# Mutating a helical minibinder against an Asgard HTH crp-type protein

A protein surface that mixes exposed nonpolar side chains with acidic ones poses a double problem: a binder has to cover the oily groups without cutting the charges off from water or a polar partner. The target here, an HTH crp-type domain-containing protein from the Asgard group, presents such a surface.

Target sequence: MTMIQELLLVNITKNCFSTYSSRLIFTLISKSDFCTRNELADWTGFSSITISRYVQEFGKASLIENAPGIVYLSDFGKKVFESLGDLFQKEIEIANNINYDL

Starting minibinder, 83 residues: MTLEEVRRQISDHLHRLHRHKGNSAKLKRLLREHGRFARRARRQARRRGFPNPALERRLLRHAGLVTDAIKQAIAEAEAAEAQ

Predicted starting complex, target first:
Amino acid sequence: MTMIQELLLVNITKNCFSTYSSRLIFTLISKSDFCTRNELADWTGFSSITISRYVQEFGKASLIENAPGIVYLSDFGKKVFESLGDLFQKEIEIANNINYDL
Amino acid sequence: MTLEEVRRQISDHLHRLHRHKGNSAKLKRLLREHGRFARRARRQARRRGFPNPALERRLLRHAGLVTDAIKQAIAEAEAAEAQ
Repeated sequence: MTMIQELLLVNITKNCFSTYSSRLIFTLISKSDFCTRNELADWTGFSSITISRYVQEFGKASLIENAPGIVYLSDFGKKVFESLGDLFQKEIEIANNINYDL
Repeated sequence: MTLEEVRRQISDHLHRLHRHKGNSAKLKRLLREHGRFARRARRQARRRGFPNPALERRLLRHAGLVTDAIKQAIAEAEAAEAQ
């Protein structure tokens, strides 16, 4: 990983992944492959306002695509999730215990 | 077809939707491909079903949402191309 890539990842972490809620929502989007905002709310117990705020911030950072009704990682978001895998370790563990088939 | 293949197709079609944003011709081709896929998946669900009914329902619901998203992207692309 180059120095420029490391600095970019540090900045993304500070801006997008500073809270437990942000890391969990991003992880669930990745682990589900694609989902709705309602599913994110159901899985996490977070309010729709909280979900929408983080989804909007992820969109501004080009980490996700936001088709009508569907949220999924962009190609960039996938690379970021893979590159920052250690950052999401606790959240991945939580996501593995969620029943996505509600 | 397997539920894993259904999931993979939905994911592939979502990424192609993103990649072809603003290109109505490619999005219309995607809509036809997605439509054929979705009809095949629904036919299999009716005929013999998939092993995981809850995941089947979720994935078929998402396939419908992708249809709507592609249609909206086509409308947006056509509006932009008219400018």

All structures and outcomes described here are computed predictions, and none is a laboratory measurement.

The starting binder meets the target mainly through helices 1 and 3. The site includes the target's F34, I70 and Y72, along with its acidic D33, E39, E65, D75 and D101. Each mutant is made from the best design so far and compared with it.

## L65→W

With L65→W in helix 3, the binder is predicted to bind more tightly, and the mutation is carried forward. Leucine rests against the target's I70, while tryptophan reaches both I70 and T36. Elsewhere, binder H15 gains a hydrogen bond to the backbone of target L73, and binder V66 and Q72 loosen from target I70 and P68, respectively. The broader ring may cover enough surface to help offset those losses.

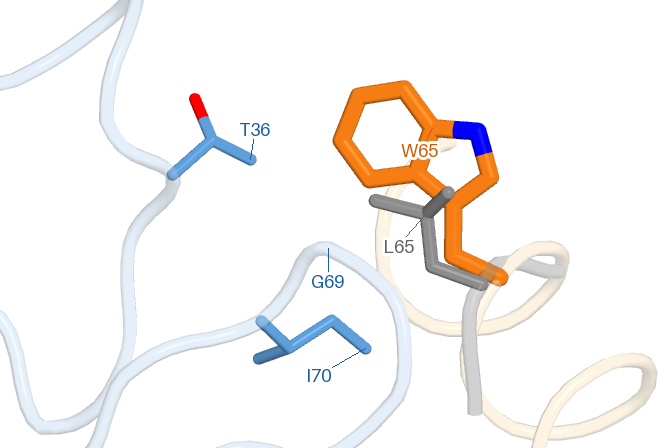
L65→W beside target T36, G69 and I70, with the old side chain in gray, the new one in orange and target residues in blue. The close-ups each come from a single predicted structure, whose polar contacts are dashed; a bond that most other predictions lack is treated as absent in the text.

## R58→K

R58→K, also in helix 3, is predicted to bind far more weakly. The arginine forms a salt bridge with target E39, hydrogen-bonds to the backbone of F34 and lies against E39 and W43. The lysine mutant cannot be placed reliably on the target. Since the charge is preserved, arginine's flat guanidinium group, with its several hydrogen-bond donors, probably matters.

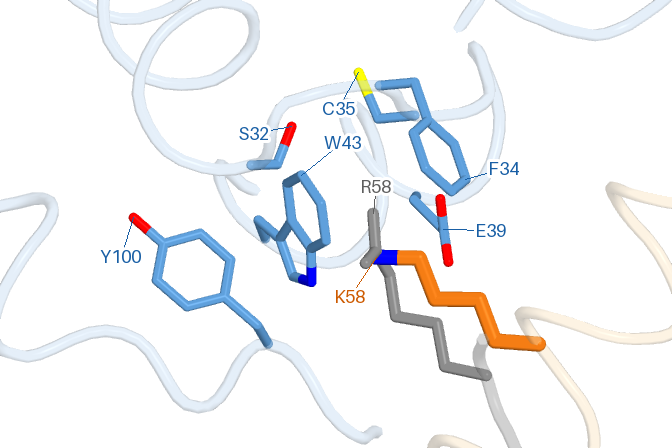
R58→K with target residues including F34, E39 and W43.

## V66→Y

Much weaker binding is predicted for V66→Y. This helix 3 valine only grazes target I70, yet tyrosine leaves the complex without a dependable arrangement. A light contact need not mean spare room, and the large ring may crowd the interface.

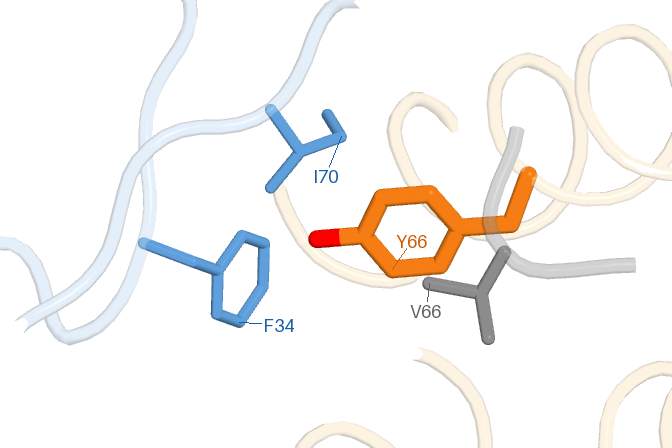
V66→Y near target F34 and I70.

## H15→Q

The helix 1 mutant H15→Q is predicted to bind more weakly. Histidine sits against target Y72 and K78 and hydrogen-bonds to K78 and the L73 backbone. Glutamine merely brushes these residues and target D75, and binder R7 also loses its packing against target D33. The flexible amide seems a poor substitute for a ring that holds its polar atoms in a fixed geometry.

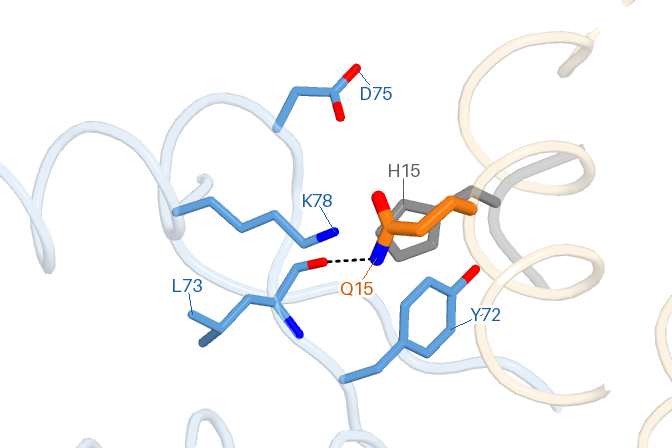
H15→Q among target Y72, L73, D75 and K78.

## L14→M

L14→M, in helix 1, is predicted to bind far more weakly. Leucine nestles among target F34, I70 and Y72, and its backbone hydrogen-bonds to Y72. With methionine, no clear binding mode emerges. Both side chains are nonpolar and similar in size, which suggests that leucine's branched shape is important.

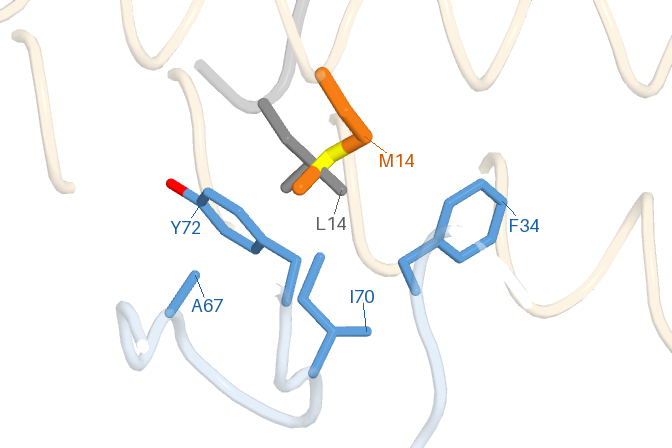
L14→M with target F34, A67, I70 and Y72.

## L55→K

Tighter binding is predicted for L55→K, which becomes the best design so far. The helix 3 leucine hardly reaches target D101, whereas lysine settles against it, and binder S11 gains a hydrogen bond to target D33. A positive side chain plausibly suits this acidic neighbor better, although no salt bridge is modelled.

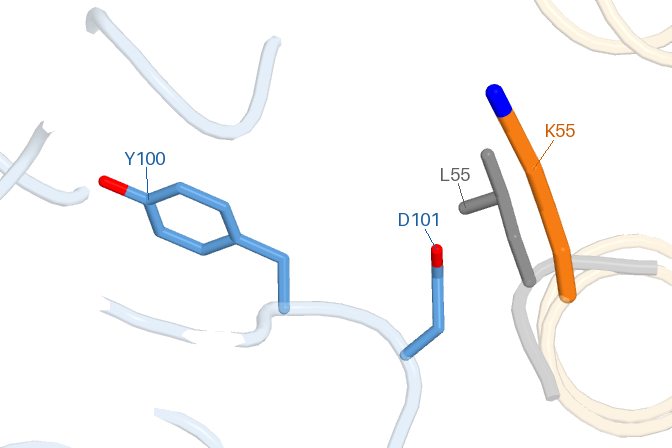
L55→K next to target Y100 and D101.

## S11→R/L14→I/R58→Y

The mutant S11→R/L14→I/R58→Y is predicted to bind far more weakly. Beforehand, binder S11 touches target F34 and hydrogen-bonds to D33, and binder L14 sits in the nonpolar patch. Binder R58 pairs with target E39 and hydrogen-bonds to the backbones of F34 and Y100. The mutant's placement is uncertain, and the loss cannot be assigned to any one mutation.

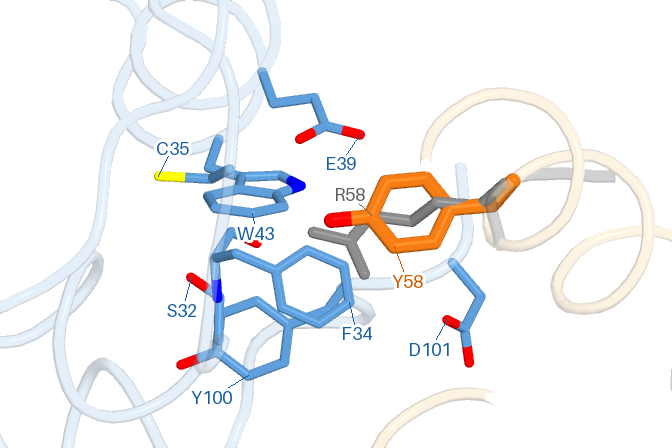
R58→Y, with the mutant laid onto the earlier design's pose, near target F34, E39, W43 and Y100.

## H62→F

With H62→F in helix 3, the design is predicted to bind more tightly, and the mutation is kept. Histidine contacts target F34 and C35 and hydrogen-bonds to E39. Phenylalanine gives up that bond but spreads across target F34, C35, T36, E39 and I70, so wider packing appears to outweigh the polar interaction.

Other contacts adjust as well. Binder H15 and H18 gain packing against target K78 and Y72, respectively, and binder R19 forms a salt bridge with target D75. Binder S11 loses its hydrogen bond to target D33, and binder R58 its packing against target W43.

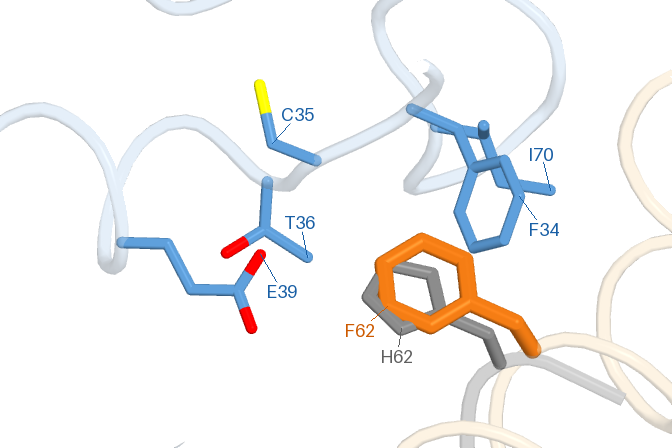
H62→F with target F34, C35, T36, E39 and I70.

## L14→K/R19→K/N52→D

Far weaker binding is predicted for L14→K/R19→K/N52→D, and no trustworthy complex results. Before the change, binder L14 occupies the nonpolar patch, R19 pairs with target D75, and the binder's loop residue N52 skims target D101. Burying a lysine at position 14 could be costly, as could placing an aspartate near D101, but this mutant does not separate the effects.

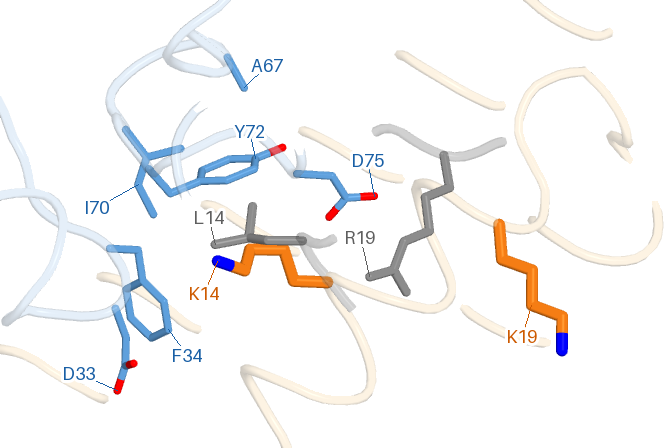
L14→K and R19→K with target residues including F34, I70, Y72 and D75.

## R58→L

R58→L is predicted to bind more weakly. The salt bridge to target E39 and the hydrogen bond to the F34 backbone disappear from this position, and the binder shifts so that leucine meets target G69 and I70. Binder R7 takes over those polar partners at the expense of its salt bridge with target D33. Binder S11 trades packing against target F34 for a hydrogen bond to D33, and binder L14 leaves target I70. R58 therefore seems to help set the binder's position.

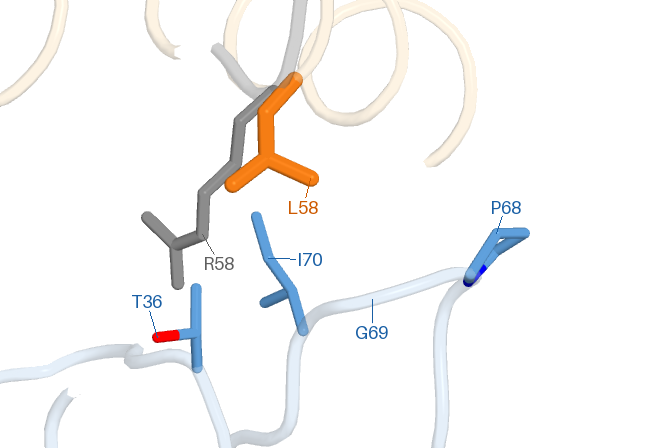
R58→L, with the old binder laid onto the new pose, beside target T36, P68, G69 and I70.

## R7→F

The helix 1 mutant R7→F is predicted to bind much more weakly. Arginine forms a salt bridge with target D33 while leaning on F34, and with phenylalanine the binder finds no well-defined position. An aromatic ring could in principle pack against F34, but it cannot pair with the aspartate, which may explain the loss.

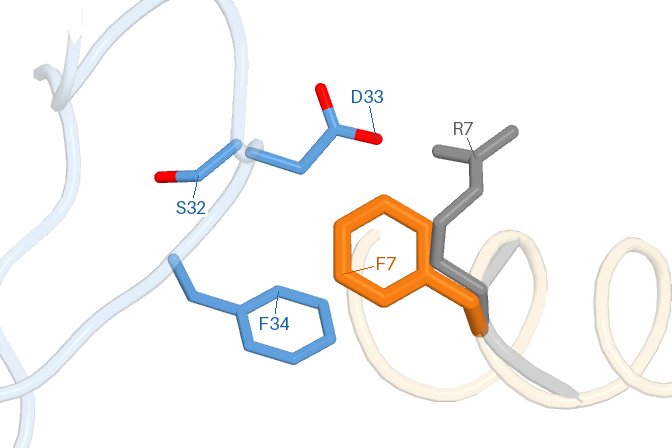
R7→F, with the mutant laid onto the earlier design's pose, near target S32, D33 and F34.

## R8→K/L17→Y/W65→L

R8→K/L17→Y/W65→L is predicted to bind more tightly, and all three mutations pass into the best design so far. In helix 1, neither residue at position 8 makes a lasting target contact, while Y17 packs against target A67, which leucine only grazed. Binder position 65 returns to leucine, keeping target I70 and releasing T36. Binder H15 and H18 lose their packing against target K78 and Y72, and binder R19 its salt bridge with target D75.

The new tyrosine contact is a plausible source of the gain, but no mutant isolates it. Tryptophan at position 65 is evidently dispensable in this combination.

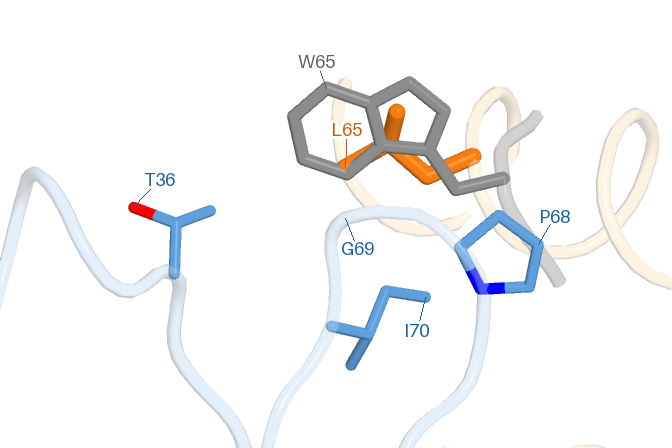
W65→L with target T36, P68, G69 and I70.

## R61→M

R61→M is predicted to bind about as tightly as the best design so far and is not adopted. The helix 3 arginine forms a salt bridge with target E39, whereas methionine only brushes T36. Binder K55 gains a hydrogen bond to the backbone of target D101. That bond may compensate, or the lost salt bridge may count for little because binder R58 also pairs with E39.

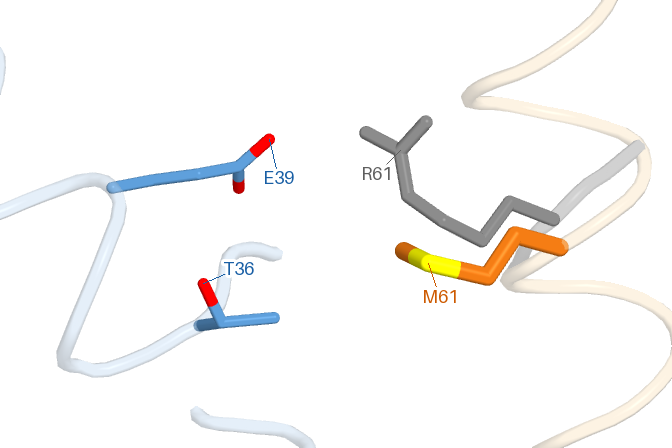
R61→M near target T36 and E39.

## H15→R/A54→Y/V66→K

For H15→R/A54→Y/V66→K, predicted binding is far weaker, and the bound arrangement is unresolved. Binder H15 normally engages target Y72, L73 and K78. In helix 3, A54 lies against target D101 and V66 is at the edge of target I70. Each replacement is larger than the original, so crowding is possible, though no single mutation can be blamed.

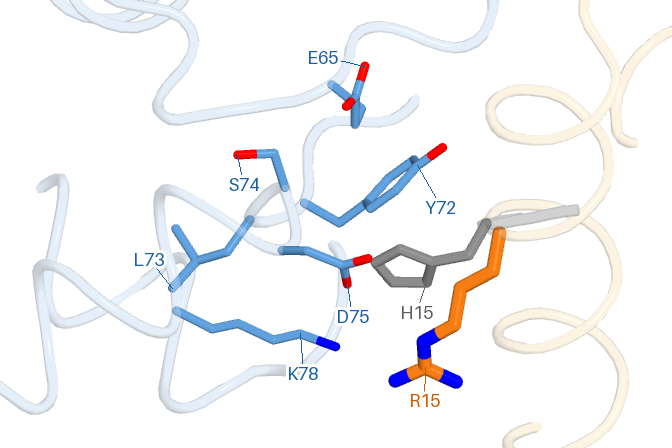
H15→R among target residues including Y72, L73, D75 and K78.

## R7→I/L14→M/L65→F

The combination R7→I/L14→M/L65→F is predicted to bind far more weakly and yields no convincing complex. It removes the arginine that pairs with target D33 and replaces leucines that contact target I70. L14→M was very damaging alone in an earlier design and may be sufficient here, leaving the contributions of the other mutations unknown.

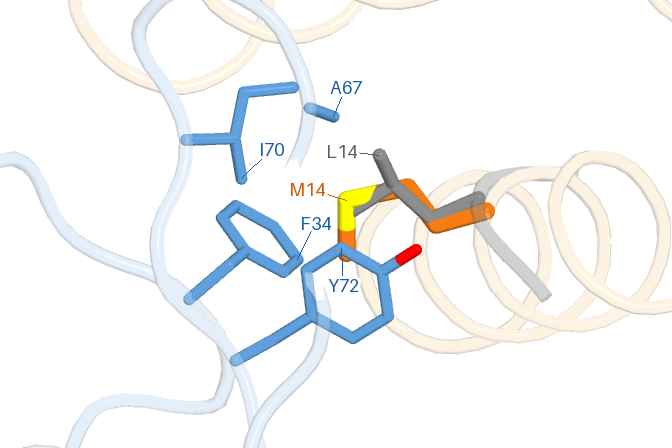
L14→M in the triple mutant, beside target F34, A67, I70 and Y72.

## L14→F

With L14→F, the binder is predicted to bind much more weakly. Leucine's fit among target F34, I70 and Y72 gives way to an uncertain placement. Aromatic neighbors do not guarantee room for another ring, and phenylalanine is probably the wrong shape for this space.

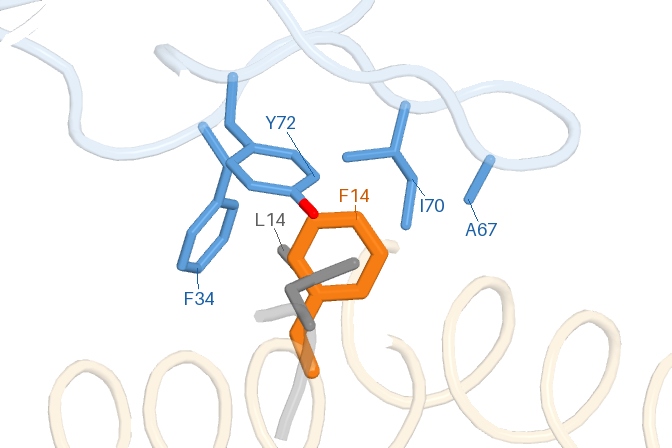
L14→F with target F34, A67, I70 and Y72.

## F62→V

Weaker binding is predicted for F62→V. Phenylalanine spans target F34, C35, T36, E39 and I70, but valine retains only F34. Binder R58 regains its packing against target W43, apparently too little to make up for the surface that the short side chain leaves uncovered.

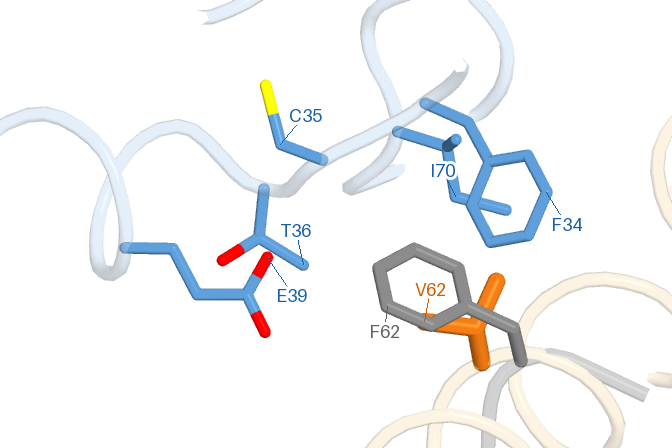
F62→V beside target F34, C35, T36, E39 and I70.

## L14→R

L14→R is predicted to bind far more weakly, with no reliable position on the target. The mutation puts a long, charged side chain where leucine fits among target F34, I70 and Y72. A mismatch in shape is likely compounded by the cost of removing a charge from water.

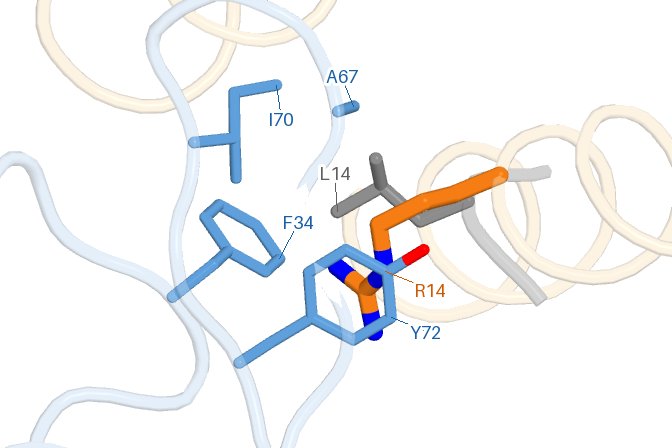
L14→R near target F34, A67, I70 and Y72.

## F62→L

The mutant F62→L is predicted to bind more weakly. Like valine, leucine keeps only target F34 from among phenylalanine's partners, and binder H15 loses its hydrogen bond to the backbone of target L73. Nonpolar character alone seems insufficient at this position, where the breadth of the phenyl ring provides wider coverage.

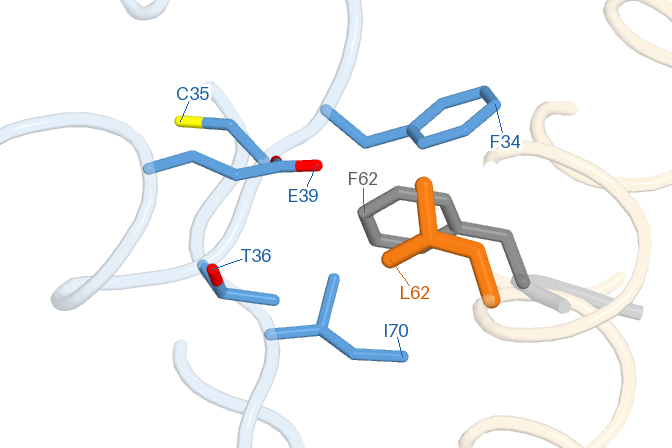
F62→L with target F34, C35, T36, E39 and I70.

## The resulting design

The best design overall is the one produced by R8→K/L17→Y/W65→L. It differs from the start by R8→K/L17→Y/L55→K/H62→F, with position 65 back at its original leucine. It is predicted to bind far more tightly than the starting design, and its interface is modelled with confidence.

Final sequence: MTLEEVRKQISDHLHRYHRHKGNSAKLKRLLREHGRFARRARRQARRRGFPNPAKERRLLRFAGLVTDAIKQAIAEAEAAEAQ

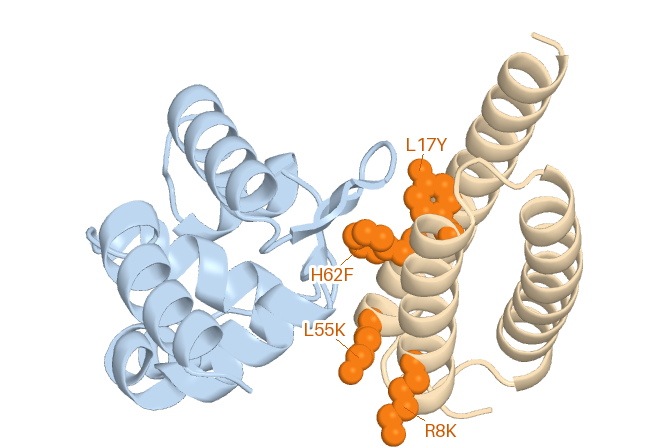
The whole final complex, with the target in pale blue, the binder in pale orange and the side chains that differ from the start as orange spheres.

## What this target wants from a binder

The predictions favor closely fitted nonpolar side chains over the target's F34, I70 and Y72. Binder position 14 does best with leucine, since methionine, phenylalanine and arginine each sharply weaken predicted binding. Position 62 does best with phenylalanine, which covers more of the target than histidine, valine or leucine.

Around this core, the predictions favor particular polar groups on the binder: arginine at 58 for target E39 and the F34 backbone, arginine at 7 for target D33, and histidine at 15 for target K78 and the L73 backbone. Lysine is preferred to leucine at 55, beside target D101. Tyrosine at 17 may help by covering target A67, although it is tested only in combination. Other binder positions allow some freedom, with 61 accepting methionine and 65 holding either leucine or tryptophan in favored designs.

The changes to avoid, according to these predictions, are reshaping or charging position 14, shrinking the side chain at 62, placing a bulky tyrosine at 66, and giving up the polar contacts at 7, 15 or 58. Even the conservative-looking L14→M and R58→K are strongly disfavored, which suggests that this site selects for side-chain shape and hydrogen-bond geometry as well as hydrophobicity and charge.